# Mutating a minibinder against an Actinomycetes HEPN domain-containing protein

The target was a HEPN domain-containing protein from Actinomycetes.

Target sequence: MPAVSLADRMLLHLSTRKKAEIQAIPVGGGLHPFPLTDGLRQIVSDRLTFAGEHLRIGDKLLFELHFRAAISRHYYAMYHSARAIVFAVHGGDDFQQHSVLPRHLPNNMTDATVREVQLTDARLLRNEADYDLYPIGQSDWETDGRRLATVAADFVKACEDFALLNGIV

Starting minibinder: MSYAEKLMEELQALKAEKADLQKQITELKELVKKWREKAKTSSRAAIRYRYLQRRLKQVQERYADVEEWIEETFEEYLEAEAS

The predicted pose of the binder on its target:
């Protein structure tokens, strides 16, 4: 198992807490090595970076015509970027379940209704690509794979821009 | 559509993406410059500065990937045209 610093262990713990749990953390207490608001910003920054890593992997897989695997990576790029901004706006990780997250995207996000549909569609497509044995051919997934790649790039950028514009990062 | 025509469409899409990534790189470089000095005196600004640096690095990595894919796609196009 990789060694994890005290600061990283505290960030890891904080990154999965519900809003009520975060609100219960004593200000100035000895529970963490940094101001709470800086920790929350760092978590959002790291999750957005992680989403970008999924996006790049998905794009490499797509270029190599691994469409089913690309669908999975592109969905997780969207999922992690969405989770990051929902965590920031809500003030906790209450809505991290895959079927729940899309309807909690911020109302003031550009084209928010479209973004909810995009994330929901991506989740369903990923379930199909990961678990449906048929169609067997990678080329049978090309249209959906290329479409999702475009959607995922735009979605992740929208989340990143939202975070910067709203002072979340 | 012929295979060569498909490759030409892909090449045009990659070149358009390269142009867009260049715009993003230019914008991110200006933001990194803007926040570098502020990061020296504010922990919030330091977090934003490091985030912008990571985002710039990711866009630059994508730009390099797209350049490589343009080269590969163009070489394949030339082979398809020669047959």
């Amino acid at each position: 198992m990789p060694a994890v610093s005290l600061a990283d262990r505290m960030l890891l713990h904080l990154s999965t807490r519900k809003k009520a749990e975060i609100q219960a953390i004593p200000v100035g207490g000895g529970l963490h090595p940094f101001p709470l608001t800086d920790g929350l910003r760092q978590i959002v920054s790291d999750r957005l970076t992680f989403a970008g890593e999924h996006l790049r992997i998905g794009d490499k897989l797509l270029f190599e015509l691994h469409f089913r695997a690309a669908i999975s990576r592109h969905y997780y790029a969207m999922y992690h970027s969405a989770r990051a901004i929902v965590f920031a706006v809500h003030g906790g990780d209450d809505f991290q379940q895959h079927s729940v997250l899309p309807r909690h995207l911020p109302n003031n996000m550009t084209d928010a209704t479209v973004r909810e549909v995009q994330l929901t569609d991506a989740r369903l497509l990923r379930n199909e690509a990961d678990y449906d044995l048929y169609p067997i051919g990678q080329s049978d997934w090309e249209t959906d794979g290329r479409r999702l790649a475009t959607v995922a790039a735009d979605f992740v950028k929208a989340c990143e821009d939202f975070a910067l514009l709203n002072g979340i990062v | 559509m012929s295979y060569a025509e498909k490759l030409m469409e892909e090449l045009q899409a990659l070149k358009a993406e390269k142009a867009d990534l260049q715009k993003q790189i230019t914008e991110l470089k200006e933001l990194v410059k803007k926040w570098r000095e502020k990061a020296k005196t504010s922990s919030r600004a330091a977090i934003r500065y490091r985030y912008l640096q990571r985002r710039l690095k990711q866009v630059q990595e994508r730009y390099a990937d797209v350049e490589e894919w343009i080269e590969e796609t163009f070489e394949e196009y030339l082979e398809a045209e020669a047959s």

All structures and binding outcomes here came from prediction, and none was measured.

## S2T and E61D

Binder S2 lay in a loop with no steady target contact, while E61, on helix 2, packed against target R56 and formed a salt bridge with it. The candidate was predicted to improve binding over the starting design and became the template.

T2 stayed off the target, and the shorter D61 kept both interactions with R56. Binder R62 lost its salt bridge to target D59, and binder E17 came near that same like-charged aspartate. These contacts did not explain the gain.

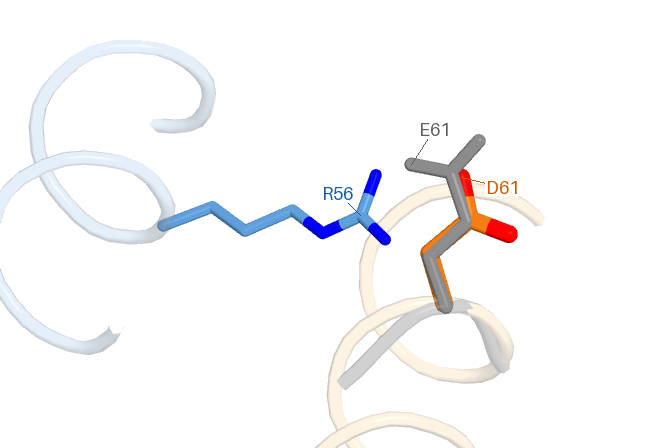
E61D beside target R56, with the old side chain in gray, the new one in orange and target residues in blue. These views use one predicted model apiece and draw its polar contacts as dashes; the discussion ignores those that don't recur across predictions.

## E10I and V66A

Neither binder E10, on helix 1, nor V66, on helix 2, touched the target steadily. Together the mutations made the modelled interaction stronger, and both were carried into the template.

I10 now packed against target R146, while A66 made no steady contact. Isoleucine can lie along the aliphatic stem of an arginine, and alanine favors a helix more than valine does, so either could have helped.

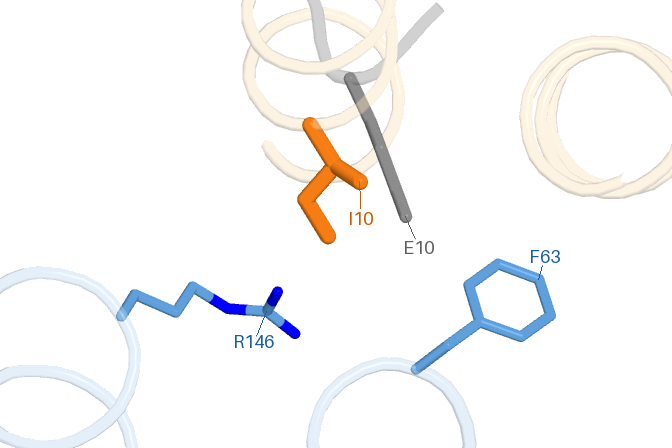
E10I shown with target F63 and R146.

## L52R and D65N

On helix 2, binder L52 packed against target L164, and D65 formed a salt bridge with target R56. The pair made for a far worse predicted binder, and the template was kept.

The candidate could not be placed confidently on the target. Arginine brought charge to a hydrophobic contact and asparagine removed charge from an ionic one; either might have been responsible.

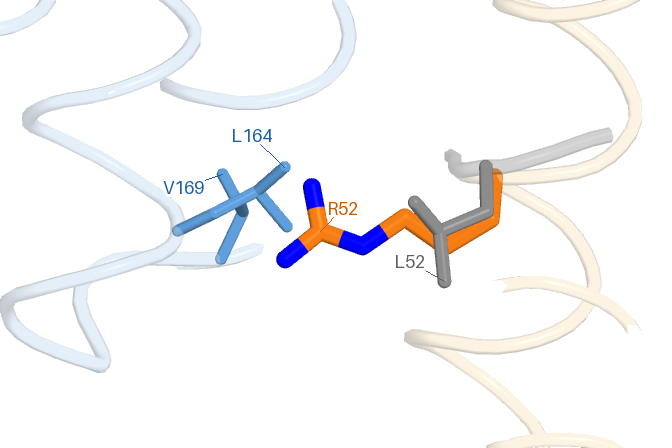
L52R laid onto the earlier design's pose, with target L164 and V169.

## Y51Q and D61W

Binder Y51, on helix 2, rested against target S45, L48, L164 and V169, while D61 paired with target R56. This candidate behaved in the prediction as a severely compromised binder and was dropped.

No reliable binding pose emerged. Glutamine probably could not cover the largely hydrophobic patch as the ring had, and tryptophan could not supply the salt bridge, but their effects were inseparable.

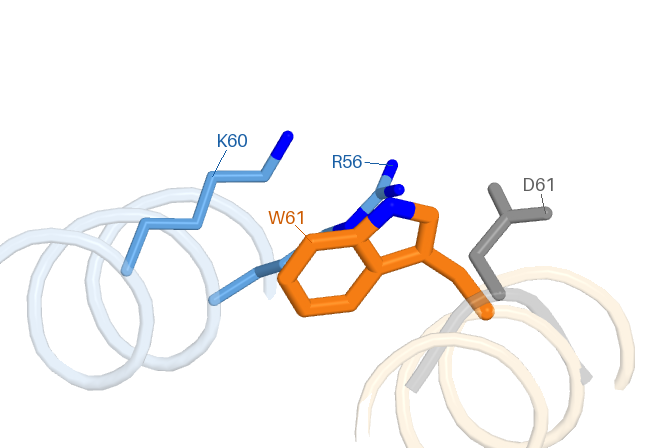
D61W superimposed on the earlier design's pose, with target R56 and K60.

## I47N and Y51T

Binder I47 packed against target D38 and R41, one helical turn from Y51 and its patch around target L164. These mutations were expected to weaken binding greatly, so the template stood.

The binder's placement was again uncertain. Both replacements were small and polar, and they plausibly stripped packing surface from adjacent turns.

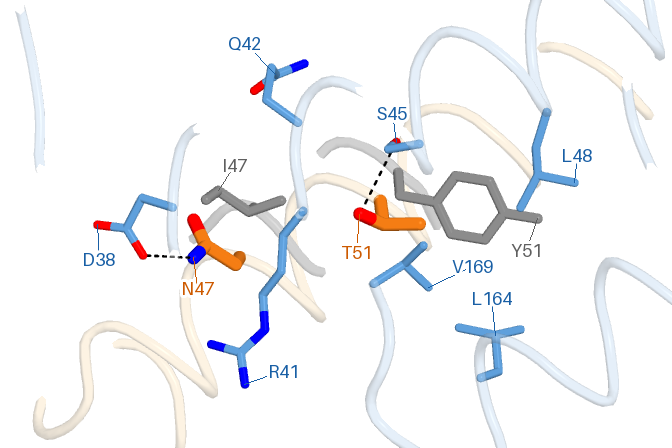
Y51T and I47N with target D38, R41, Q42, S45, L48, L164 and V169.

## Q58G and A64S

Binder Q58, midway along helix 2, hydrogen-bonded to the backbone of target T49 and packed against T49 and G52. A64 had no steady partner. The candidate probably bound about as well as the template, by prediction, and did not replace it.

Neither G58 nor S64 held a contact, although binder R62 now leaned on target R56. The glutamine's interactions seemed dispensable, or else were compensated.

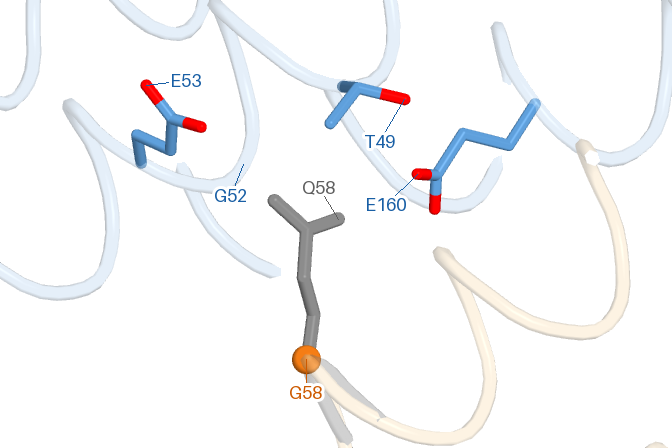
Q58G with target T49, G52, E53 and E160.

## I10W and R44W

Binder I10 lay against target R146. R44, early in helix 2, hydrogen-bonded to the backbone of target G167 and packed against target R41 despite their shared charge. The mutations did essentially nothing to predicted binding and were not retained.

W10 still packed on R146. W44 lay against R41 and G167 and made a backbone hydrogen bond with R41. Relief of charge repulsion may have balanced the lost bond to G167.

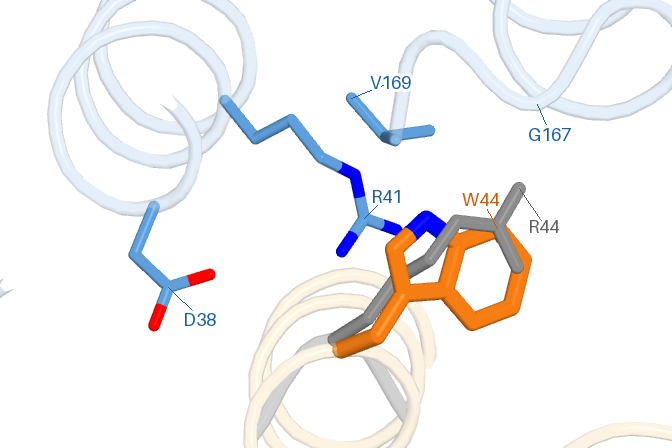
R44W with target D38, R41, G167 and V169.

## R55I and E72K

Binder R55, on helix 2, packed against target E160 and formed salt bridges with E160 and D161, close to the like-charged K157. Farther along, binder E72 rested on target F63. The computed interaction became much weaker, and the template remained.

No dependable pose was found. Removing the arginine from its acidic partners was a plausible cause, though the charge reversal at binder position 72 could also have contributed.

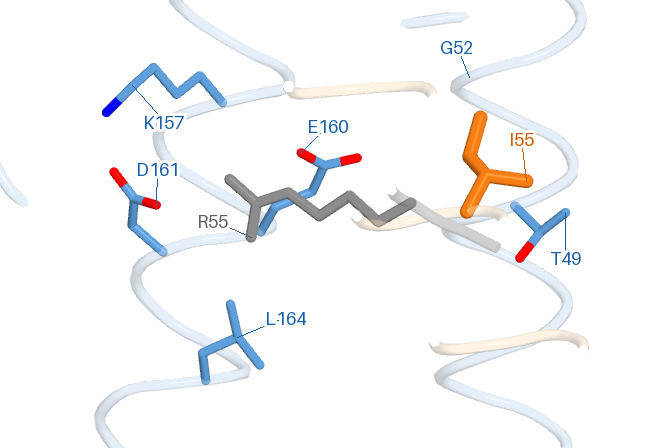
R55I with target T49, G52, K157, E160, D161 and L164.

## R36K and W69F

Binder R36, on helix 1, had no steady contact, whereas W69, on helix 2, packed against target D59, K60 and F63. The pair made for an essentially unchanged predicted binder and was not adopted.

K36 remained out of contact, and F69 reached the same residues as the tryptophan, suggesting that a smaller ring sufficed. Binder R62 also packed against target R56, and binder D65 gained a salt bridge to target K60.

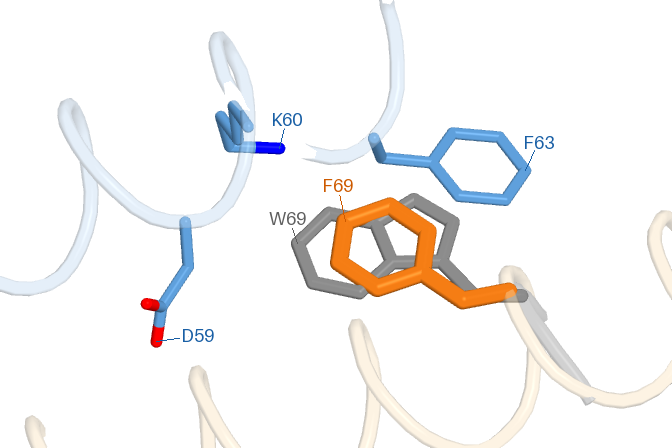
W69F with target D59, K60 and F63.

## I10N and E72T

Binder I10 packed against target R146, and binder E72 against target F63. The candidate behaved in the model as the template's equal, and the template was kept.

N10 only grazed R146, while T72 maintained the contact with F63. Neither close packing at position 10 nor a negative charge at 72 appeared essential, which cast doubt on I10 packing as the source of the earlier gain.

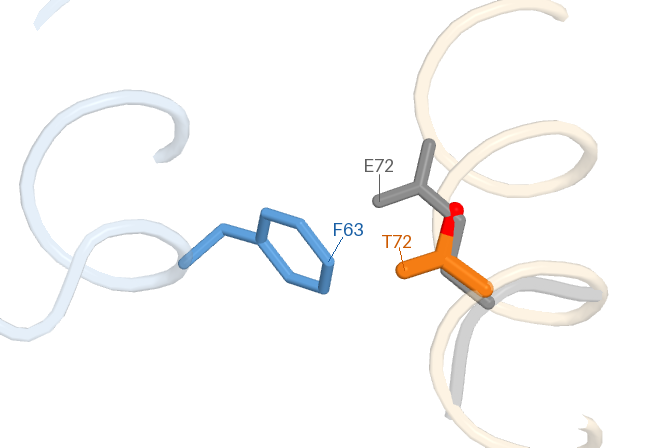
E72T beside target F63.

## R55S and W69F

Binder R55 paired with target E160 and D161, and binder W69 covered target D59, K60 and F63. The combination was expected to weaken binding and was set aside.

S55 had no steady contact. F69 kept K60 and F63 but not D59, while the binder's R62 and D65 again picked up target R56 and K60, respectively. Since W69F had been tolerated alongside R36K, the loss of the arginine's salt bridges was the likelier cause.

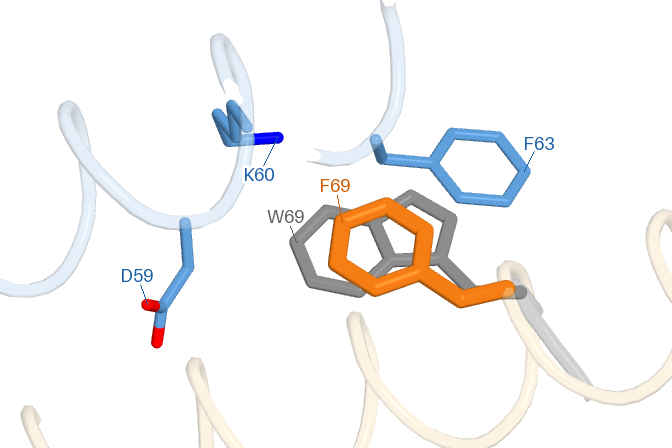
W69F shown against target D59, K60 and F63.

## Q24E and D61E

Binder Q24, on helix 1, packed against target K157. D61 paired with target R56, and its mutation restored the starting residue. The candidate was predicted to bind about equally well, leaving the template in place.

E61 kept both the packing and the salt bridge, so either acid seemed to serve. E24 still lay against K157 but also sat near target E160, where repulsion may have offset any attraction to the lysine.

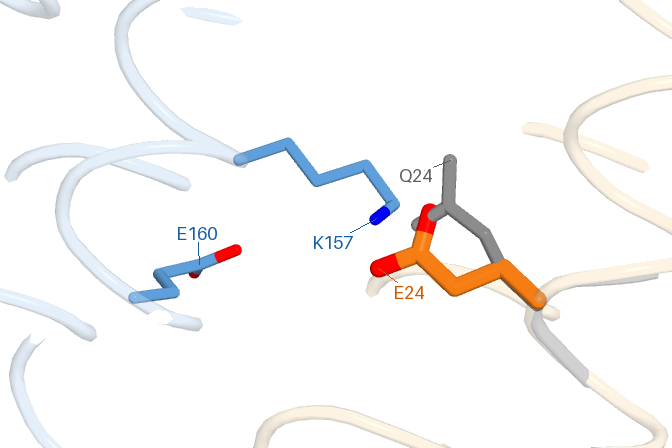
Q24E with target K157 and E160.

## I47L and Y51L

Binder I47 lay against target D38 and R41, and binder Y51 against target S45, L48, L164 and V169. The double leucine substitution sharply reduced predicted binding and was discarded.

Even with both positions hydrophobic, no confident complex formed, suggesting that shape mattered as well. Every candidate lacking Y51 had lost its pose, although each carried a second mutation.

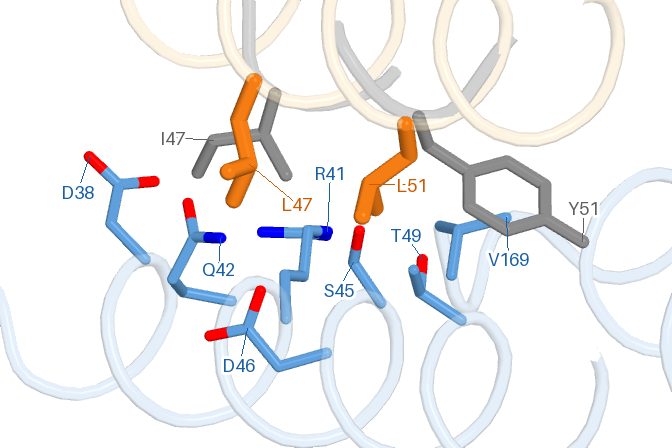
Y51L and I47L laid onto the earlier design's pose, with target D38, R41, Q42, S45, D46, T49 and V169.

## K6Y and T73D

Binder K6, on helix 1, formed a salt bridge with target E142, while T73, on helix 2, just brushed target F63. The modelled interaction became far weaker, and neither mutation was kept.

Y6 packed against E142 and hydrogen-bonded to both E142 and target R146, and D73 made no steady contact. F63 lost binder E72 and met binder L14 instead. The new hydrogen bonds may have been a poor exchange for the salt bridge, or the aspartate may have disturbed packing around F63.

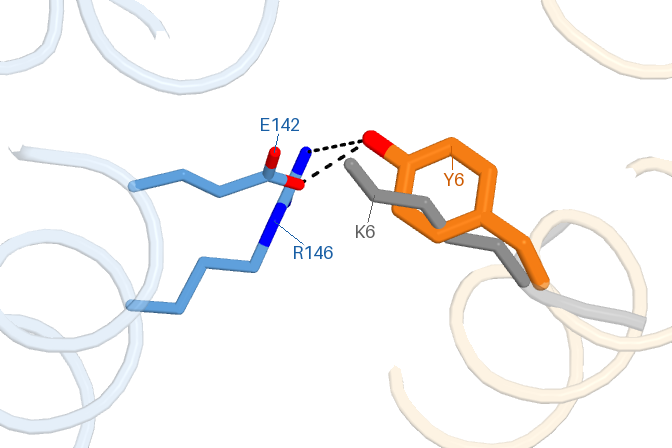
K6Y with target E142 and R146.

## S43G and R55M

Binder S43, at the start of helix 2, hydrogen-bonded to target D38, and binder R55 bridged to target E160 and D161. These mutations made for a much poorer predicted binder, and the template stayed.

G43 lost its contact. M55 packed against target E160 and L164 but could form no salt bridge. As with isoleucine and serine, the missing charge was a likely factor, though glycine also removed a hydrogen bond and may have loosened the helix.

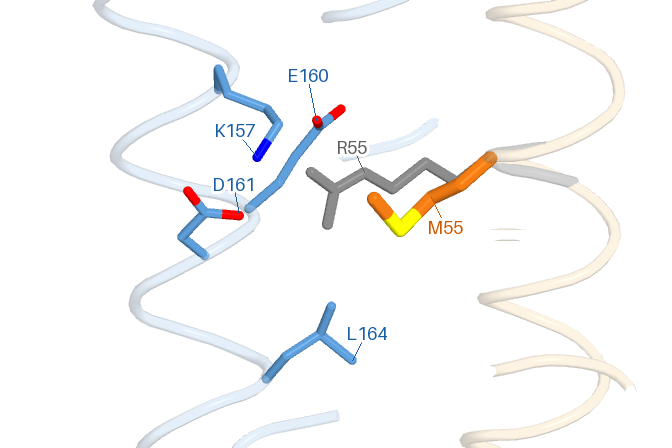
R55M with target K157, E160, D161 and L164.

## W69F and E72I

Binder W69 packed against target D59, K60 and F63, with binder E72 also on F63. The candidate behaved computationally much like the template and was not carried forward.

F69 touched K60 and F63, and I72 stayed on F63. Binder R62 again met target R56, and binder D65 paired with target K60. Extra hydrophobicity beside F63 brought no evident benefit.

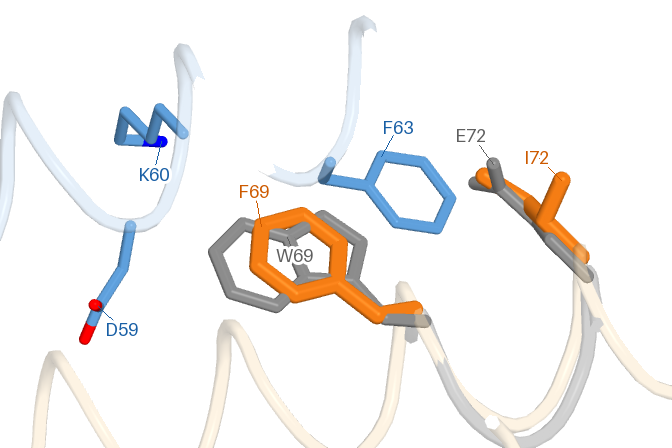
W69F and E72I with target D59, K60 and F63.

## Q58G and W69F

Binder Q58 contacted target T49 and G52, and binder W69 lay across target D59, K60 and F63. The pair was expected to leave binding about as it was, so the template held.

G58 made no steady contact, while F69 retained the tryptophan's partners. Binder R62 packed against target R56 and binder D65 bridged to target K60, perhaps compensating. Both mutations had also been tolerated in other pairings.

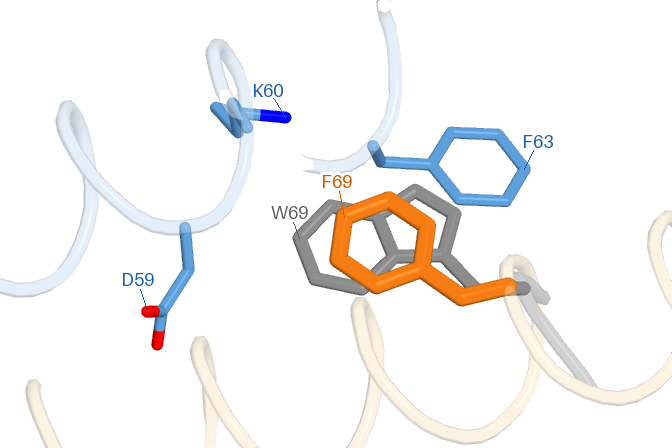
W69F alongside target D59, K60 and F63.

## The resulting design

The best design was the second candidate, carrying S2T, E10I, E61D and V66A. It was predicted to bind far better than the starting design, with a confidently modelled interface.

Final sequence: MTYAEKLMEILQALKAEKADLQKQITELKELVKKWREKAKTSSRAAIRYRYLQRRLKQVQDRYADAEEWIEETFEEYLEAEAS

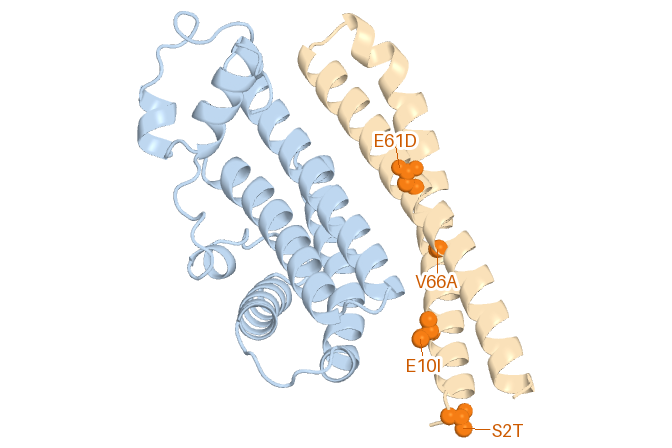
The whole final complex, with the target in pale blue, the binder in pale orange and side chains that differ from the start as orange spheres.

## What the predictions favored against this target

Helix 2 carried most of the interface. Because mutations came in pairs, the preference at each position remained an inference.

The predictions favored an aromatic tyrosine at binder position 51, against target S45, L48, L164 and V169, supported by hydrophobic I47 and L52. They also favored arginine at binder position 55, facing target E160 and D161, and acids at binder positions 61 and 65, facing target R56. Binder R48, which hydrogen-bonded to the backbone of target L164 and V169, and binder R54, which paired with target D46, were never varied.

Other binder positions were more forgiving. Position 69 accepted tryptophan or phenylalanine against target F63, and 72 accepted glutamate, threonine or isoleucine. Position 10 tolerated isoleucine, tryptophan or asparagine, 44 tolerated tryptophan, and 58 could lose its side chain altogether.

The predictions argued most consistently against replacing binder Y51 with a nonaromatic residue or R55 with an uncharged one, even a hydrophobic residue that still packed. With less certainty, they favored keeping binder K6 paired with target E142 and binder S43 bonded to target D38, and avoiding arginine at binder position 52, lysine at 72 and aspartate at 73.